Side-chain requirements of an antibody Fv directed at a HicA family toxin

A proline near the end of a helix, with arginines close by on either side in the sequence, is the most distinctive residue of the site examined here. It belongs to the target, a bacterial HicA family toxin of a type II toxin-antitoxin system, and the binder is an antibody Fv. All structures and changes in binding reflect a computational model's assessment of each mutant, and none is measured.

Target sequence: MPPRLPRDISGEDFVRLLRPYGFRLVRQHGSHIRLTAVIDGVERHVTVPRHSGLRVGTLSSIVQQVAGYLGVERDALIDELIG

Starting design: VH: QVQLVQSGAEVKKPGSSVKVSCKASGYTFSYAAVHWVRQAPGQGLEWIGYILALTGNTEYNQKFKDKATITADESTNTAYMELSSLRSEDTAVYYCARIKGDSGYWGQGTLVTVSS VL: DIQMTQSPSTLSASVGDRVTITCSASSSVNFLHWYQQKPGKAPKLLIYTVDKLQSGVPARFSGSGSGTEFTLTISSLQPDDFATYYCHQGDATPYTFGQGTKVEVK

Backbone model:
Amino acid sequence: MPPRLPRDISGEDFVRLLRPYGFRLVRQHGSHIRLTAVIDGVERHVTVPRHSGLRVGTLSSIVQQVAGYLGVERDALIDELIG
Amino acid sequence: QVQLVQSGAEVKKPGSSVKVSCKASGYTFSYAAVHWVRQAPGQGLEWIGYILALTGNTEYNQKFKDKATITADESTNTAYMELSSLRSEDTAVYYCARIKGDSGYWGQGTLVTVSS
Amino acid sequence: DIQMTQSPSTLSASVGDRVTITCSASSSVNFLHWYQQKPGKAPKLLIYTVDKLQSGVPARFSGSGSGTEFTLTISSLQPDDFATYYCHQGDATPYTFGQGTKVEVK
Repeated sequence: MPPRLPRDISGEDFVRLLRPYGFRLVRQHGSHIRLTAVIDGVERHVTVPRHSGLRVGTLSSIVQQVAGYLGVERDALIDELIG
Repeated sequence: QVQLVQSGAEVKKPGSSVKVSCKASGYTFSYAAVHWVRQAPGQGLEWIGYILALTGNTEYNQKFKDKATITADESTNTAYMELSSLRSEDTAVYYCARIKGDSGYWGQGTLVTVSS
Repeated sequence: DIQMTQSPSTLSASVGDRVTITCSASSSVNFLHWYQQKPGKAPKLLIYTVDKLQSGVPARFSGSGSGTEFTLTISSLQPDDFATYYCHQGDATPYTFGQGTKVEVK
């Protein structure tokens, strides 16, 4: 059964979910939050829209990008992040 | 199906150290943070810290950063917590857990007793 | 640190009673969870993310609230429900628990 993405999670809430994976806020610029993590010695970035409920498509795209950095399947990461 | 099985109770003298293990099964160990929580006798729950084995990332409650060291071994699906310089106030039950959503699973707890 | 304060600390109740436990956070939280703990046992997750019922938990348990104020409700107390209950926030480190609410036989 595919995991369901939440429809009304804010960008700031999503940033909190990424914390165990090493992502930290390095910059907040207007409508966007930039997160950085060091994964396998390489600095990786992700940009998250700020202060609004993330659309499912936007959230899905960000999760896919993070999963790619971590070398894990997107659906497995969604299960772990959101349940 | 998800299980977290902890090592057995320990009785320790002040000044010594102890290492508690937490063996995980029924899920992809490396993808989920393992948290450690303590409960002193008759008291509530205190979060100690976590490790995500996938990245080695750890965070600690400031209260415990000089007391606890959390590690993981992906080859055995086991998380560890070492407590150093034990004192009588470190007497507690120590739990490992996955603390999120519908996956809130806890180990059975490990009683660490520190007495002279 | 986000402090979690439960009320009441102890509650005497009878089988069949509606039981309400409140949890107040010192700042706004979204990842608010409720645990049940019986003596000598690990905590058991009841409600996650404010109002979502954990699998295998009876429907008489429900959660509600938002922002800084949250409630666990047991609609009709059963003998198995005499226990200590904790709220827990997963929004910011250090993750913190309420001090607990003991529900005991009247």

Binder residues carry the prefix HC (heavy chain) or LC (light chain), and numbered residues without a prefix belong to the target. Numbering is sequential along each chain.

The proline, Pro20, shares its helix with Asp13, Arg16, Leu17, Arg19 and Tyr21, and Arg24 follows on a strand. A second, largely helical stretch supplies Leu70, Val72, Ala76, Glu80 and Leu81. In the starting model, the light chain meets Asp13, Arg16 and Leu17, while the heavy chain covers the region around Pro20 and the second stretch. Each mutant is made from the best design so far and compared with it.

(1) The pair HC Y50S and HC R98N is predicted to be strongly affinity-reducing. In the starting design, HC Tyr50 of CDR-H2 rests against Pro20, and HC Arg98 of CDR-H3 forms a salt bridge with Glu80. The mutant gives up both a ring and a charge and cannot be placed reliably on the target. Either loss could be responsible, and neither substitution is kept.

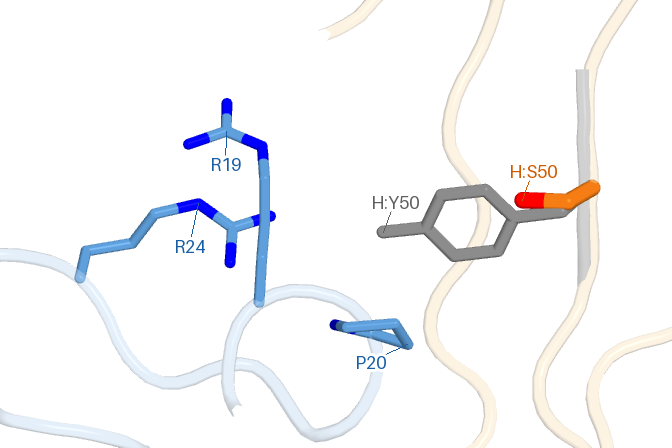
HC Y50S laid onto the earlier pose near Arg19, Pro20 and Arg24, with the old side chain gray, the new one orange and target residues blue. Throughout, dashed lines are the polar contacts of just the one model drawn; the text follows the consensus of the predictions, so the two can differ.

(2) Predicted binding strength for LC G90Y seems level with that of the starting design. LC Gly90, in CDR-L3, has no stable contact with the target, and the tyrosine only grazes Pro20, although LC Phe31 gains packing against Arg16. The ring appears to be accommodated without adding much, and the glycine stays.

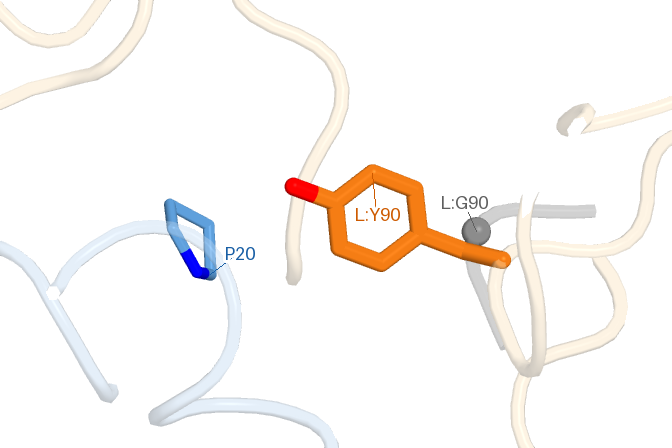
LC G90Y with Pro20 of the target.

(3) The HC Y31D substitution is expected to compromise affinity severely. HC Tyr31, in CDR-H1, lies against Val72 and Ala76 and makes a backbone hydrogen bond to Tyr21. No dependable binding arrangement emerges with aspartate, plausibly because a short, charged side chain is a poor partner for this nonpolar patch. The starting design stands.

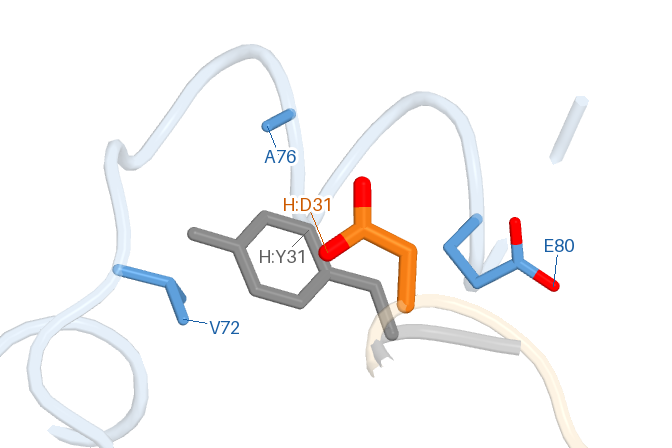
HC Y31D laid onto the earlier pose beside Val72, Ala76 and Glu80.

(4) HC R98K is computed to be affinity-enhancing. Arginine and lysine at this CDR-H3 position both form a salt bridge with Glu80, so the contacts do not account for the difference. The smaller charged group of lysine may simply fit the space more easily. This mutant becomes the best design so far.

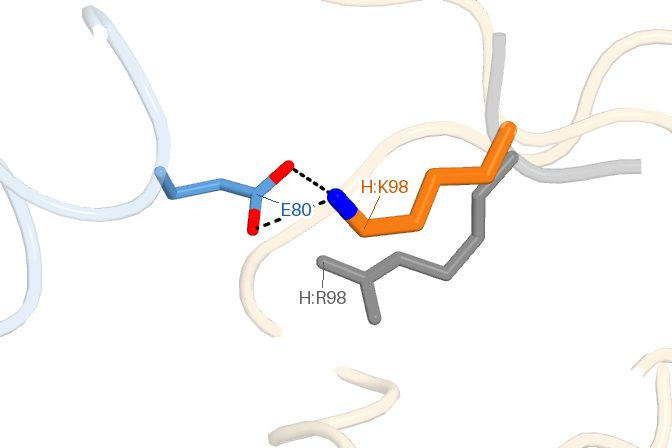
HC R98K with Glu80 of the target.

(5) Modelled binding for LC F31M appears stronger than for the best design so far. In CDR-L1, the phenylalanine lies against Asp13 and Leu17, whereas methionine lies against Asp13 and Arg16. HC Ala33 now meets Pro20 and LC Thr93 meets Arg19, while LC Asn30 loses its hydrogen bond and packing with Asp13. A flexible side chain may let both chains settle better along the helix. The methionine is carried forward.

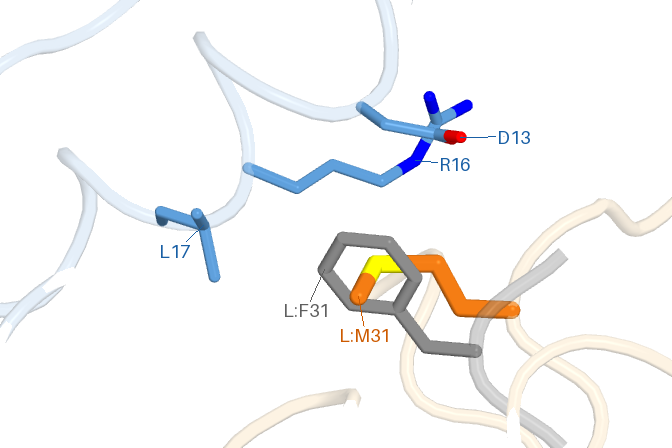
LC F31M with Asp13, Arg16 and Leu17.

(6) Together, HC N57L and LC D91K greatly compromise predicted affinity. HC Asn57, in CDR-H2, hydrogen-bonds to the backbone of Pro20, and LC Asp91, in CDR-L3, holds Arg16 through a salt bridge, packing and a backbone hydrogen bond. The model finds no convincing complex for the mutant, which is discarded. Repulsion between the new lysine and Arg16 is a likely cause, but this pair alone cannot separate the two effects.

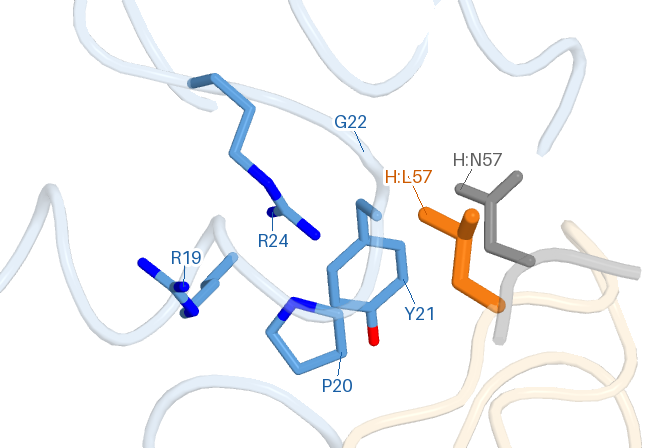
HC N57L with the target segment from Arg19 to Gly22, and Arg24.

(7) In the prediction, HC E59A is sharply affinity-reducing. HC Glu59, in CDR-H2, forms salt bridges with Arg19 and Arg24. Alanine can make neither, and the position of the Fv becomes uncertain, which suggests that the carboxylate anchors the heavy chain on this basic patch. The glutamate is retained.

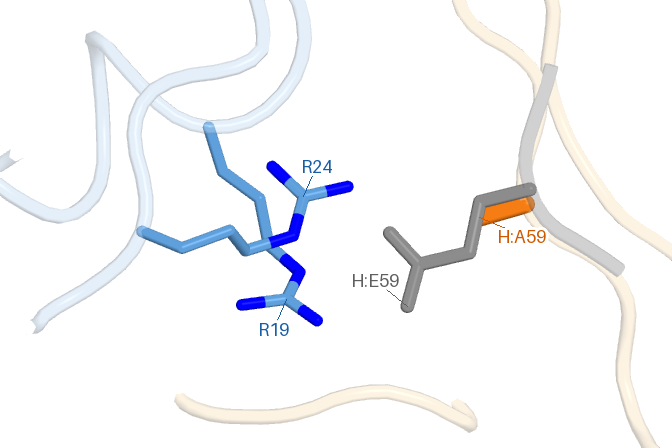
HC E59A laid onto the earlier pose near Arg19 and Arg24.

(8) Computed binding strength for HC Y31A is lower than for the best design so far. The backbone hydrogen bond to Tyr21 survives, but the ring's packing against Val72, Ala76 and Glu80 is gone. Elsewhere, HC Lys100 reaches Leu17 and LC Thr93 loses a hydrogen bond to Arg19. Taken with the aspartate mutant, this suggests that the surface covered by the ring matters, and the tyrosine stays.

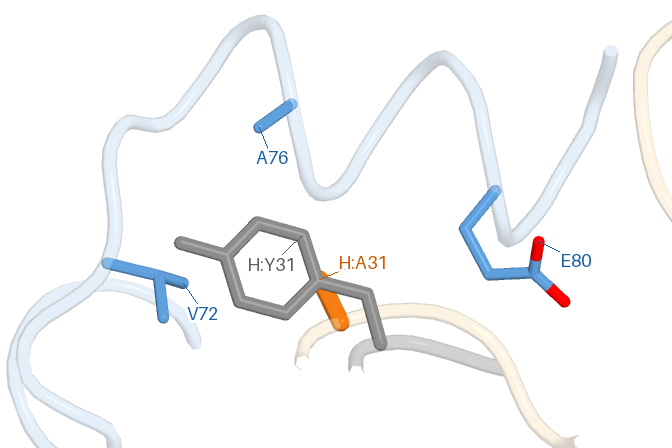
HC Y31A with Val72, Ala76 and Glu80.

(9) On its own, HC N57L is predicted to boost affinity. Leucine exchanges the hydrogen bond to the Pro20 backbone for packing against that residue, while HC Leu52 loses contact with Pro20 and LC Thr93 loses its hydrogen bond to Arg19. Nonpolar contact with the proline may be worth more than a hydrogen bond for which water competes. The leucine is adopted, and the result points to LC D91K as the damaging substitution in mutant 6.

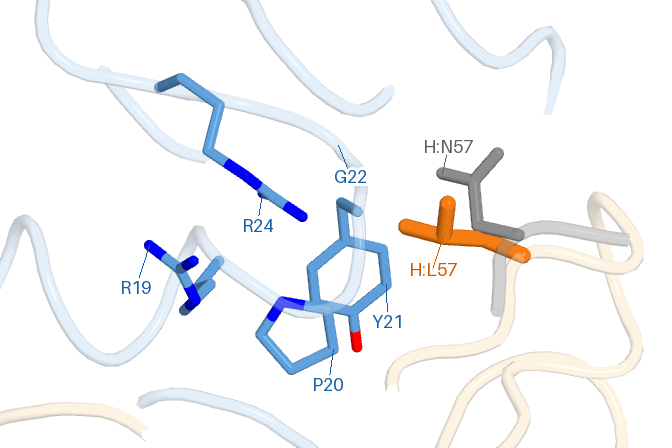
HC N57L with Pro20 and the nearby Arg19, Tyr21, Gly22 and Arg24.

(10) The model classes LC D91E as affinity-reducing. Glutamate preserves the salt bridge, packing and backbone hydrogen bond with Arg16, so the contacts leave the loss unexplained. Its extra methylene may make the same geometry more costly to reach. The aspartate is kept.

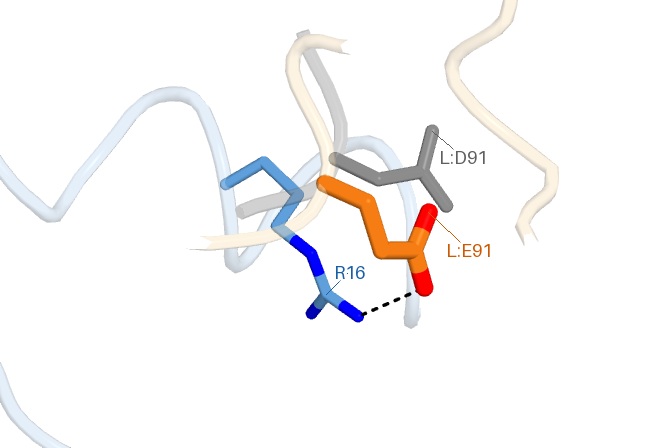
LC D91E with Arg16 of the target.

(11) With HC L52V and HC L57Y, expected binding strength falls far below that of the best design so far. In CDR-H2, the valine keeps the contact with Tyr21 and adds Pro20, and the tyrosine keeps Pro20 and adds Arg19, but the Fv shifts. HC Ala33 trades packing against Pro20 for a backbone hydrogen bond to Glu80, and HC Thr55 engages Tyr21 and the Pro20 backbone. Meanwhile, HC Leu54 leaves Val72 and HC Glu59 loses its salt bridge with Arg24. These losses probably outweigh the gains, though neither substitution can be blamed alone, and both are dropped.

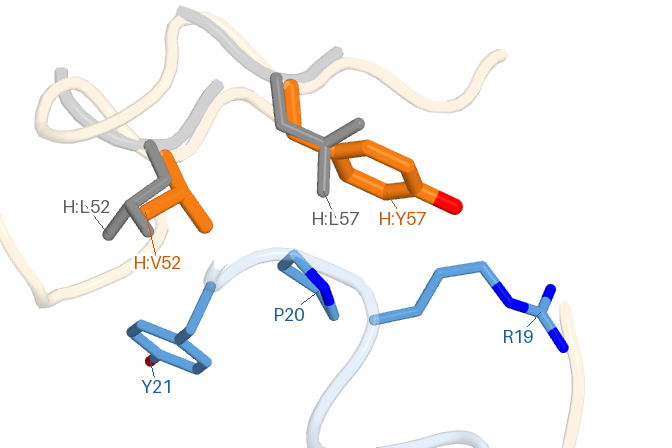
HC L57Y and HC L52V near Arg19, Pro20 and Tyr21, with the old binder laid onto the new pose.

(12) The HC E59Q substitution heavily compromises computed affinity. Glutamine has nearly the shape of glutamate and can still hydrogen-bond, but it cannot form the salt bridges with Arg19 and Arg24, and the mutant has no well-defined placement. Since alanine fares similarly, the negative charge appears to be what this position requires. The glutamate again remains.

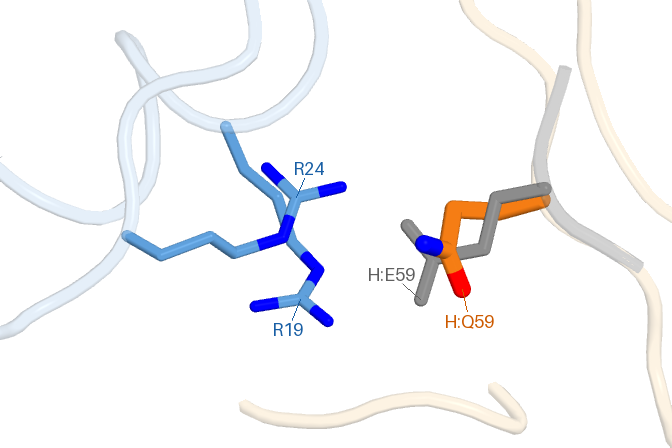
HC E59Q laid onto the earlier pose beside Arg19 and Arg24.

(13) HC S103G is predicted to be affinity-neutral. Neither serine nor glycine at this CDR-H3 position makes a persistent contact with the target, so there is probably little to gain or lose. The substitution is not carried forward.

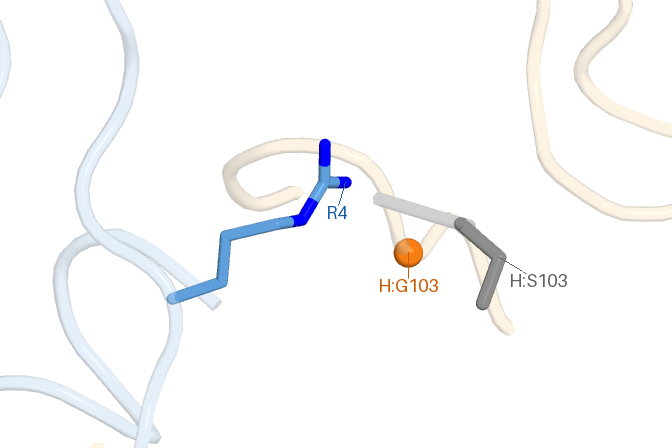
HC S103G with Arg4 of the target.

(14) Modelled binding for HC K100R seems about as strong as for the best design so far. HC Lys100, in CDR-H3, only brushes Glu80, whereas arginine hydrogen-bonds to the backbones of Asp79 and Glu80 and lies against Glu80 and Leu81. The added contacts bring no evident benefit, perhaps because ordering and desolvating a long, charged side chain offsets them. The design is left unchanged.

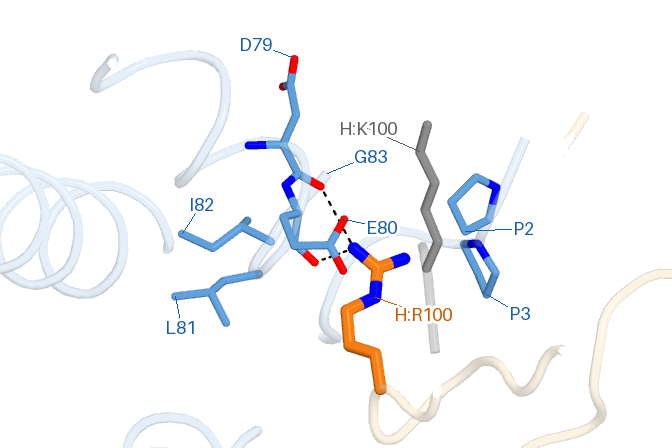
HC K100R near Asp79, Glu80 and Leu81, with the old binder laid onto the new pose.

(15) Combining LC N30R with LC Y48R is expected to compromise affinity. LC Asn30, in CDR-L1, has only marginal contact with Asp13 and Arg16. Its replacement forms salt bridges with Glu12 and Asp13, hydrogen-bonds to Ser10 and packs against Glu12 and Arg16, bringing its charge close to that of Arg16. Framework position LC 48 has no lasting target contact before or after, and HC Thr28 gains packing and a backbone hydrogen bond with Glu80. Repulsion from Arg16 or disturbance of the framework could explain the loss, and the pair is rejected.

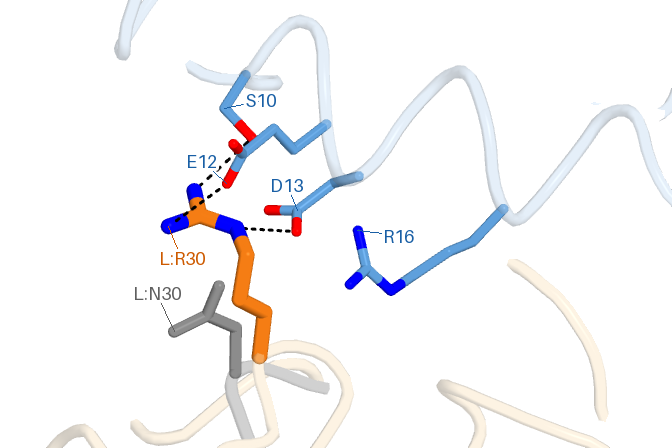
LC N30R with Ser10, Glu12, Asp13 and Arg16.

(16) The reversion LC M31F is computed to be affinity-reducing. Phenylalanine keeps the contacts with Asp13 and Arg16 and adds Leu17, and LC Asn30 regains its hydrogen bond to Asp13, but HC Ala33 comes away from Pro20. This agrees with mutant 5 in suggesting that a pliable side chain fits the helix better than a rigid ring. Methionine is retained.

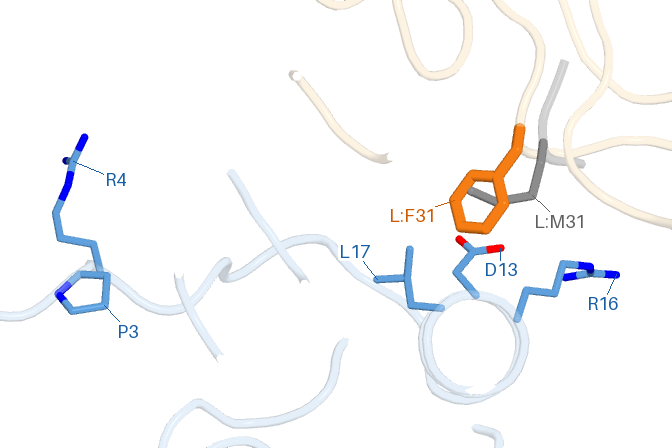
LC M31F with target residues including Asp13, Arg16 and Leu17.

(17) For HC Y31W with HC I99A, predicted binding is weaker than for the best design so far. Tryptophan maintains the backbone hydrogen bond to Tyr21 and the packing against Val72 and Ala76, but lacks the tyrosine's contact with Glu80. At HC 99, in CDR-H3, isoleucine and alanine both merely skim Glu80. The cost may lie in the lost contact or in poorer internal support for the loop, and neither substitution is kept.

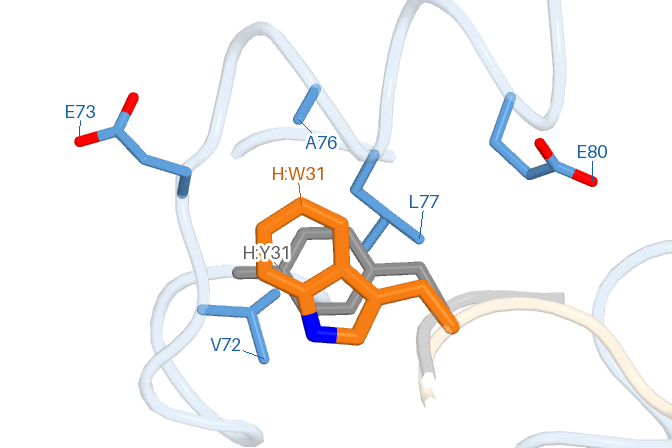
HC Y31W with Val72, Glu73, Ala76, Leu77 and Glu80.

(18) The substitutions HC K100H and HC D102K together boost modelled affinity. In CDR-H3, HC Lys100 scarcely reaches Glu80, and HC Asp102 has no regular partner on the target. The histidine hydrogen-bonds to the backbones of Leu17 and Leu81 and nestles against Leu17, Pro20 and Leu81, while HC Lys102 rests on Gly83. HC Thr28 gains a backbone hydrogen bond to Glu80, LC Asn30 bonds to Asp13 and LC Met31 reaches Leu17, although HC Ala33 leaves Pro20. A compact polar ring seems suited to bridging the two helices, but the credit cannot be divided between the substitutions. Both are adopted.

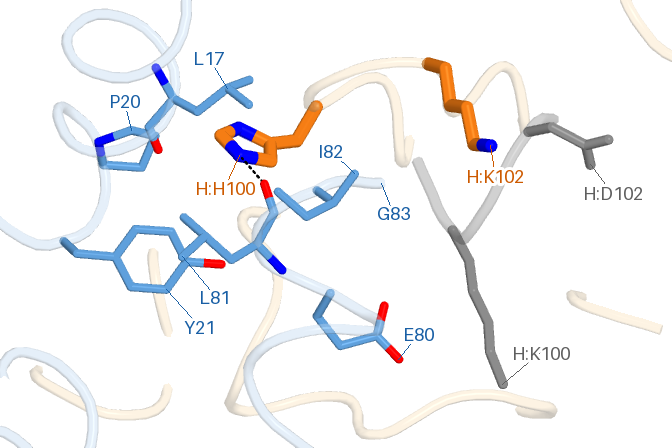
HC K100H and HC D102K near Leu17, Pro20, Leu81 and Gly83, with the old binder laid onto the new pose.

Mutant 18 is the best design overall, carrying HC N57L, HC R98K, HC K100H, HC D102K and LC F31M. Its interface is modelled with confidence, and its predicted binding is far stronger than that of the starting design.

Final design: VH: QVQLVQSGAEVKKPGSSVKVSCKASGYTFSYAAVHWVRQAPGQGLEWIGYILALTGLTEYNQKFKDKATITADESTNTAYMELSSLRSEDTAVYYCAKIHGKSGYWGQGTLVTVSS VL: DIQMTQSPSTLSASVGDRVTITCSASSSVNMLHWYQQKPGKAPKLLIYTVDKLQSGVPARFSGSGSGTEFTLTISSLQPDDFATYYCHQGDATPYTFGQGTKVEVK

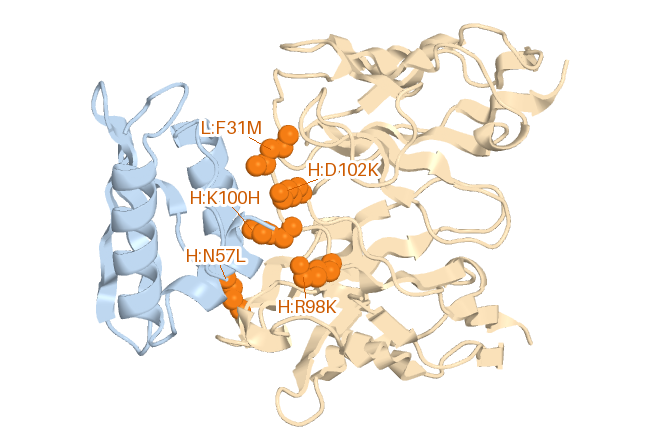
The whole final complex, with the target pale blue, the binder pale orange and the side chains that differ from the start as orange spheres.

The predictions favor a binder that answers the charges of this site with side chains of suitable length: glutamate at HC 59 for Arg19 and Arg24, aspartate in preference to glutamate at LC 91 for Arg16, and lysine in preference to arginine at HC 98 for Glu80. Between these anchors they favor close packing, with tyrosine at HC 31 over Val72, Ala76 and Glu80, leucine at HC 57 on Pro20, and flexible methionine at LC 31 along Asp13, Arg16 and Leu17. Histidine at HC 100 and lysine at HC 102 are favored as a pair. HC Tyr50, HC Leu52 and HC Leu54 complete the nonpolar surface, although none is tested alone.

The same predictions argue against neutralizing HC Glu59, placing positive charge beside Arg16, shortening HC Tyr31, or reshaping CDR-H2 so that it slips from Arg24 and Val72. Additional contacts are not in themselves a reason to expect tighter binding, since several mutants gain them and are predicted to bind no better, or worse.